# Nanobody variants against vitellogenin-6

The target was vitellogenin-6 (vit-6) from Caenorhabditis elegans.

Target sequence: ANCVVKSTKINTFDQVAYRNQFTPCYSVLAKDCGSEKSEPRFVVLMKKINEKKEWKNVKVVYGENEIEMYKTEEGLICRVNGEEIEYQPESEIEKKQYNIIWLNKNTLKFDSDDVTVQFDGVNARIHLSALYRNQQCGLCGHYDNEKETEFYDAENQENTIPKFAKSYLYKDSKCN

Starting nanobody, numbered sequentially along the chain: AVQLQASGGGFVQPGGSLRLSCAASGFTFDDYAMGWFRQAPGKEREFVSAIRNSGKFRYYAKSVQGRFTISRDNSKNTVYLQMNSLRAEDTATYYCAASKVGPMRDYYIYQYWGQGTQVTVSS

In silico complex, binder last:
């Protein structure tokens, strides 16, 4: 299943479309929610990186690794655990647990058995394996093939779209 | 009330070791990732290390990799930072912090903060 995240619109894993505005604070797009007290296997987050451009910053938390992808005037930047990796137009950077693939200078793909994130600096496409049915939460919905529960918040309560979206936001005075 | 009580700082010579502790109360400790940050006078707060809920996943700033070890004891609601091979540039106030799992290197996702403990590395 795929979730398509654009600047003002999200189409969820269950094909429910709604309007959303990103802020300078990270929002959770997709997260392993299969075990309440266990550690999520992945968390995918997005924030707006300035007030006047549609440029975004995406982070993928995956095991011990944090992958950050964001747009600059010179193109798309990828950092792994804080260290920038260079553009490699015809290769992938392979690790045991995931791959980072430059589809071109302006498009990156994080690829793993659990989650795939394709990002061009503005929009993201997130793919989840069928193993995460009923085990996913975030702005991309619940991946449960039920549209009525799509906007249940992080506490599994039915909400309006703004309250649902706020429940997945990391608010802080610095990103306000 | 949530409290994070950092301790174990002090004065040490270069090459020496210190072990920081942070005792937590007022929340369900094993639901939270824990982090250590530091701030030297005139500088911005910087990430040092983090450890996720169960202790399986650990994160380190490049500047401390191989010298510092983070650990936690969920039965004692305590996180530790073992600091070896200390250098003058490690001099700072060290703060512990707690958050739900997210981008562990970003200080602004942490919702609870301790008061800090001073570490001074000097001849």
């Amino acid at each position: 299943a795929n979730c398509v995240v654009k600047s003002t619109k999200i189409n969820t894993f269950d094909q429910v479309a709604y309007r959303n505005q990103f802020t300078p604070c990270y929002s959770v797009l997709a997260k392993d929610c299969g075990s309440e007290k266990s550690e999520p296997r992945f968390v995918v987050l997005m924030k707006k990186i300035n007030e006047k451009k549609e440029w975004k910053n995406v982070k993928v938390v995956y095991g011990e690794n944090e992958i950050e992808m964001y747009k600059t005037e010179e193109g798309l930047i990828c950092r792994v655990n804080g260290e920038e990796i260079e553009y490699q137009p015809e290769s992938e950077i392979e690790k045991k647990q995931y791959n980072i693939i430059w589809l071109n200078k302006n498009t990156l793909k994080f690829d793993s058995d659990d989650v795939t994130v394709q990002f061009d600096g503005v929009n993201a496409r997130i793919h989840l394996s069928a193993l995460y049915r009923n085990q996913q939460c975030g702005l991309c919905g619940h991946y449960d093939n039920e549209k009525e529960t799509e906007f249940y918040d992080a506490e599994n309560q039915e909400n309006t779209i703004p309250k649902f979206a706020k429940s997945y936001l990391y608010k802080d005075s610095k990103c306000n | 009330a949530v409290q994070l009580q950092a301790s174990g700082g002090g004065f040490v010579q270069p090459g020496g070791s210190l072990r920081l502790s942070c005792a937590a109360s007022g929340f369900t400790f094993d639901d939270y990732a824990m982090g250590w940050f530091r701030q030297a006078p005139g500088k911005e707060r910087e990430f040092v290390s983090a450890i996720r809920n169960s202790g399986k996943f650990r994160y380190y700033a490049k500047s401390v990799q191989g010298r510092f070890t983070i650990s936690r004891d969920n039965s004692k609601n305590t996180v530790y930072l073992q600091m070896n091979s200390l250098r003058a540039e490690d001099t700072a106030t060290y703060y512990c912090a707690a958050s739900k799992v997210g981008p562990m290197r970003d200080y602004y996702i942490y919702q609870y903060w301790g008061q800090g403990t001073q570490v001074t590395v000097s001849s």

All structures and binding effects described here were predicted by computation, and none was measured in a laboratory.

## CDR2 positions 59 and 54

The first edit was Y59R. In the starting design, which served as the initial parent, binder Y59 hydrogen-bonded to the backbone of target G63 and lay against target E64 and E66. Under Y59R, predicted binding was far worse, and the edit was dropped. The variant could not be placed reliably on the target. Although arginine complements the nearby glutamates in charge, the flat ring and hydroxyl of tyrosine probably mattered more.

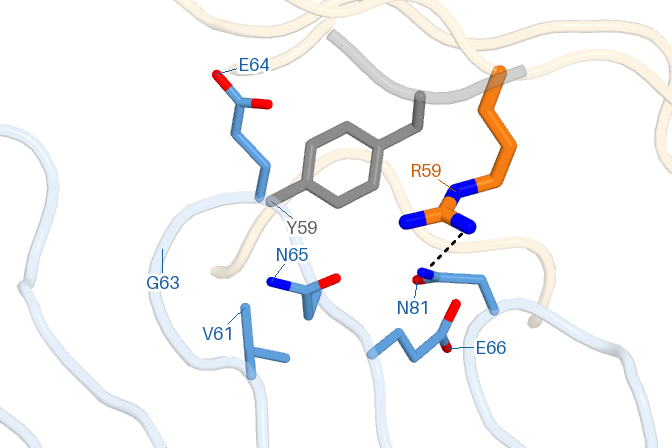
Y59R, with the old side chain in gray, the new one in orange, and target residues including G63, E64 and E66 in blue. The close-ups each come from a single predicted structure, whose polar contacts are dashed; the text goes by what most predictions agree on, which may be fewer bonds.

S54R replaced a small binder residue whose backbone hydrogen-bonded to target E39. Scoring placed its predicted binding far below the parent's, so serine stayed. No dependable pose emerged to explain the loss, but a long side chain may have disturbed the way this turn met target E39.

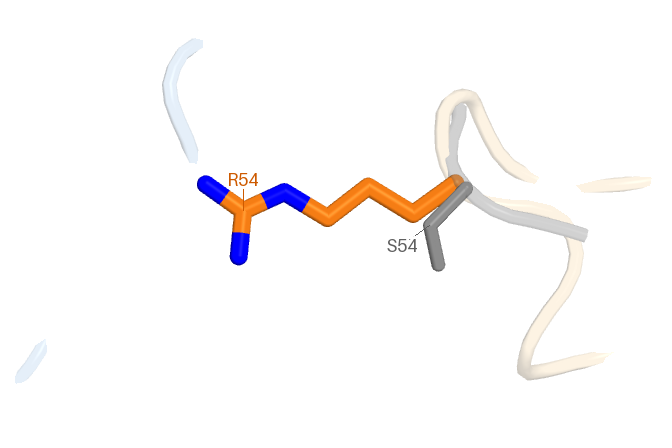
S54R, with the old binder laid onto the new pose and no target residue close enough to draw.

## CDR3 positions 108, 103 and 102

Y108Q removed a binder ring that rested on target Y26, D172 and C175 and hydrogen-bonded to target K47. The edit lowered predicted affinity and was not kept. The binder's placement became uncertain. Glutamine plausibly gave up the ring's packing without offering enough in return.

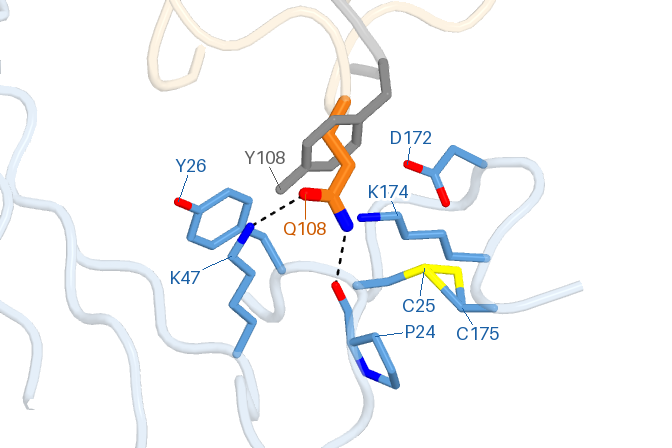
Y108Q, shown with target Y26, K47, D172 and C175.

Y108E put a negative charge in place of the same tyrosine, beside target Y26 and K47. For this variant, the predicted strength of binding grew, and it became the parent. Binder E108 formed a salt bridge with target K47, despite sitting near the like-charged target D172. Glutamate and glutamine are close in size and both lack the ring, so charge was the likely reason for their opposite outcomes.

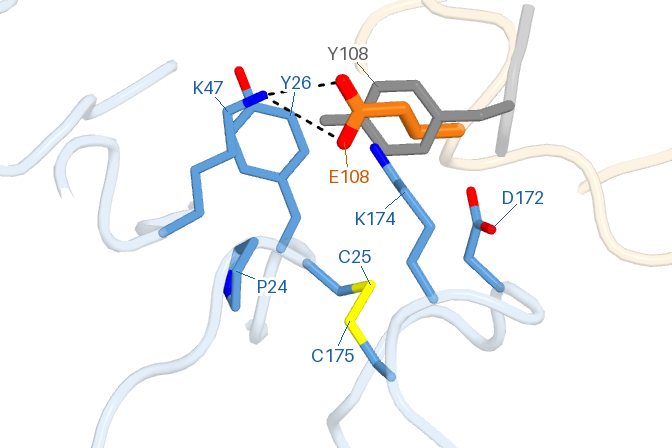
Y108E, shown with target Y26, K47, D172 and K174.

P103Q exchanged a binder proline lying against target L45 and K59 for a flexible, polar residue. Under this edit, modelled binding was far worse, and proline was retained. The new contacts could not be assigned with confidence. The loop may have needed either rigidity or nonpolar surface here, and glutamine supplied little of either.

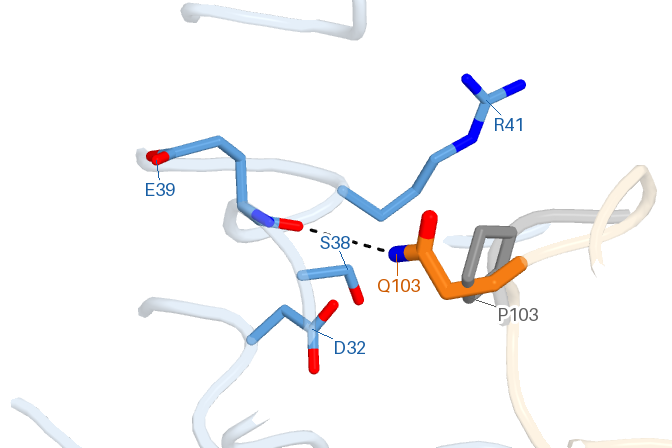
P103Q, with the old binder laid onto the new pose, near target D32, S38, E39 and R41.

P103F replaced that proline, next to target L45 and K59, with an aromatic residue. Its computed binding scored about level with the parent, which stayed in place. The pose shifted, and binder F103 touched target K59, V61, E66, I67 and E68, while binder V101 lost its contact with target P40 and its backbone hydrogen bond to target Y170. The new packing may simply have offset those losses.

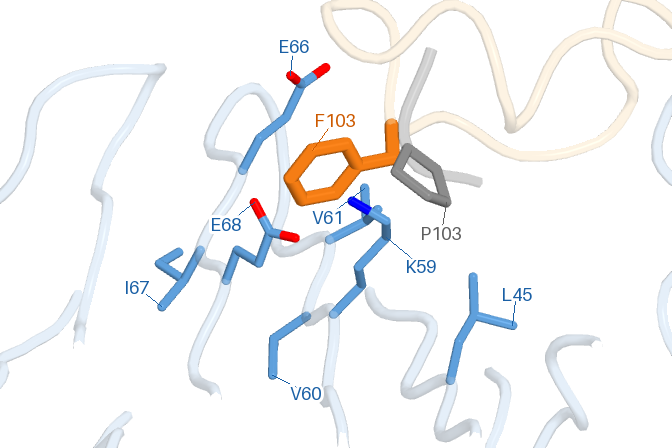
P103F, shown with target L45, K59, V61, E66, I67 and E68.

G102W added a large side chain where the binder's glycine had only grazed target V61, E66 and Y170. This raised predicted affinity, and the edit was carried forward with Y108E. Binder W102 nestled against target K31, P40, V43 and Y170, probably filling a largely nonpolar space that glycine had left empty. CDR2 contacts also rearranged, with the backbone of binder R58 gaining a hydrogen bond to target E64.

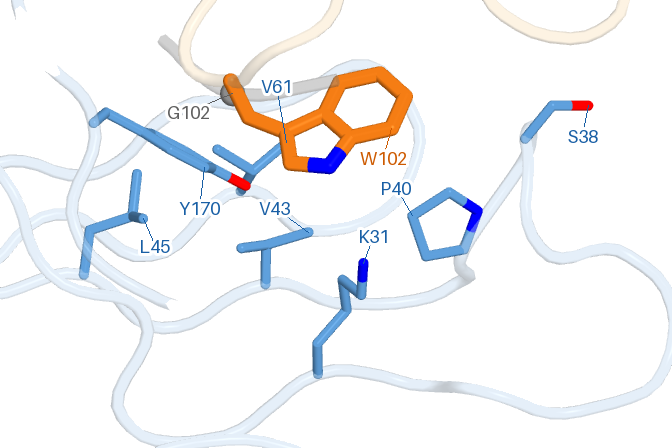
G102W, shown with target K31, P40, V43, V61 and Y170.

## Side chains facing target E39 and Y170

F57H put a smaller, more polar ring at a CDR2 position where phenylalanine lay across target E39, G63 and E64. For this variant, expected binding strength held about steady, and the parent was unchanged. Binder H57 still touched target G63 and E64 and made a hydrogen bond to target E39, but binder N53 lost its backbone bond to that glutamate. The exchange appeared to be roughly even.

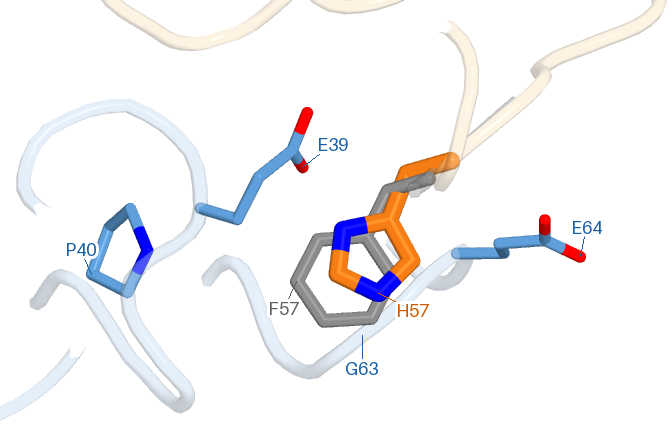
F57H, shown with target E39, P40, G63 and E64.

V101Y enlarged a CDR3 valine that leaned on target Y170. Under V101Y, predicted binding was better, and this edit joined Y108E and G102W in the parent. Binder Y101 had the same partner, but a ring presumably covered the target tyrosine more fully than valine had. The backbones of binder G55 and K56 also gained hydrogen bonds to target E39, so the benefit may not have been purely local.

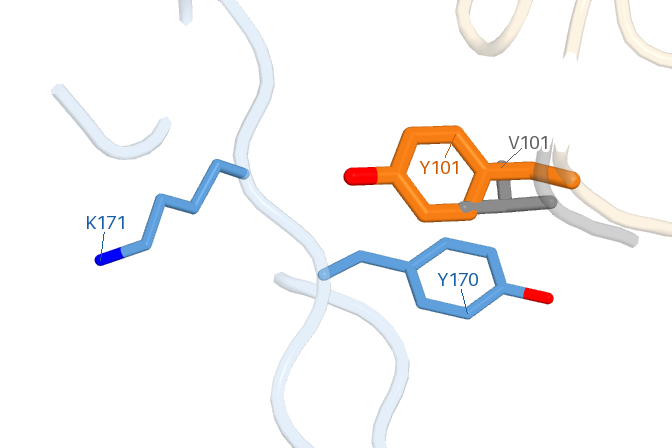
V101Y, shown with target Y170 and K171.

Y101F removed the hydroxyl from the binder tyrosine now resting on target Y170. Scoring put its predicted binding about level with the parent's, and tyrosine was kept. Binder F101 maintained the contact, suggesting that the ring mattered and the hydroxyl added little.

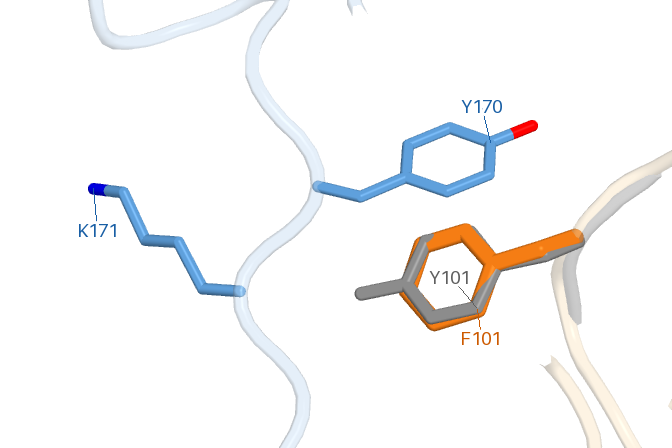
Y101F, shown with target Y170 and K171.

F57R brought a positive charge to the CDR2 position whose ring covered target E39, G63 and E64. The effect was a drop in computed affinity, so phenylalanine stayed. Binder R57 touched the same residues and hydrogen-bonded to the backbones of target E39 and P40. However, binder R52 lost its hold on target S38 and its packing against target E39, and binder N53 lost its backbone bond to that glutamate. Arginine seemed to make its contacts at its neighbours' expense.

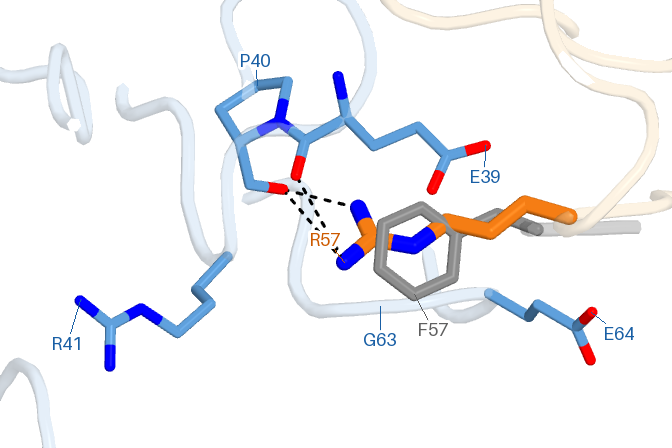
F57R, shown with target E39, P40, R41, G63 and E64.

## CDR3 positions 102, 105 and 101

W102V shrank the binder tryptophan, which in this parent touched target K31, P40, V43 and V61 and made a backbone hydrogen bond to target Y170. For this variant, modelled binding weakened, and the edit was discarded. Binder V102 kept the backbone bond and the contacts with target V43 and V61 but no longer reached target K31 or P40. Together with the glycine result, this suggested that the site rewarded a side chain large enough to span it.

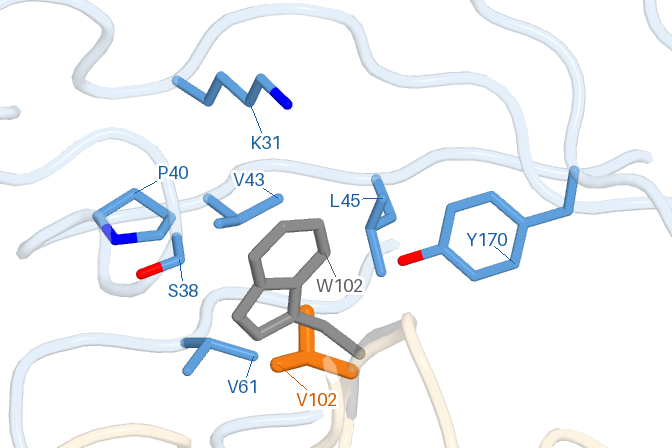
W102V, shown with target K31, P40, V43, V61 and Y170.

R105H replaced a binder arginine that formed a salt bridge and a backbone hydrogen bond with target E66, and both touched and hydrogen-bonded to target N81. Under R105H, binding was predicted to be worse, and arginine was retained. Binder H105 lay against target K59 and E66 and hydrogen-bonded to the latter, but the salt bridge and the contacts with target N81 were gone. Several CDR2 backbone bonds to target E39 also disappeared. Histidine, shorter and mostly neutral, probably lacked the necessary reach and charge.

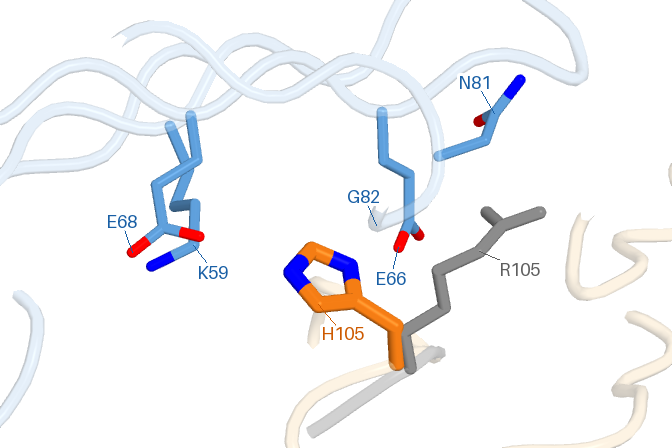
R105H, shown with target K59, E66, E68 and N81.

Y101W substituted a larger ring system for the binder tyrosine against target Y170. Its predicted binding ranked about level with the parent's, so the edit was not adopted. Binder W101 rested on the same target residue, and the extra ring surface apparently brought no further benefit.

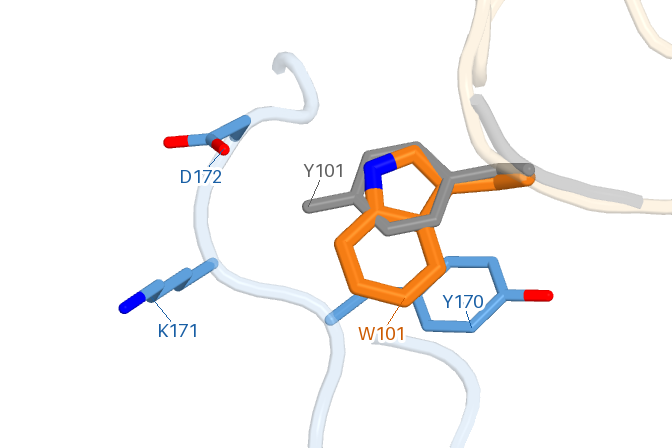
Y101W, shown with target Y170, K171 and D172.

## The whole interface

The best design carried V101Y, G102W and Y108E. Its predicted binding was far better than that of the starting design, and its interface was modelled with confidence.

Final sequence: AVQLQASGGGFVQPGGSLRLSCAASGFTFDDYAMGWFRQAPGKEREFVSAIRNSGKFRYYAKSVQGRFTISRDNSKNTVYLQMNSLRAEDTATYYCAASKYWPMRDYEIYQYWGQGTQVTVSS

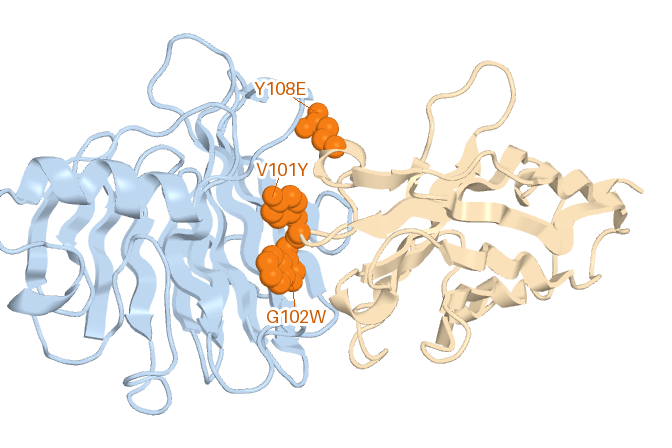
The final complex, with the target in pale blue, the binder in pale orange, and the side chains that differ from the start as orange spheres.

In CDR3, the predictions favored an aromatic ring at binder position 101 against target Y170, with tyrosine, phenylalanine and tryptophan about equal. They favored tryptophan at 102, spanning target K31, P40, V43 and V61, and arginine at 105, reaching target E66 and N81. Binder position 103 accepted proline or phenylalanine. Glutamate was preferred at 108, although its salt bridge to target K47 was not among the final model's contacts, which left that explanation tentative.

In CDR2, the predictions favored preserving the backbone hydrogen bonds from binder residues 53 to 56 to target E39, with serine at 54. They also favored phenylalanine or histidine at 57 and tyrosine at 59, lying over target G63 and E64.

The binder choices to avoid were small residues at 102, glutamine at 103 or 108, histidine at 105, and arginine at 54, 57 or 59. Each of those arginine edits was made beside a target glutamate and still weakened predicted binding, so a nearby opposite charge was not enough to justify an edit.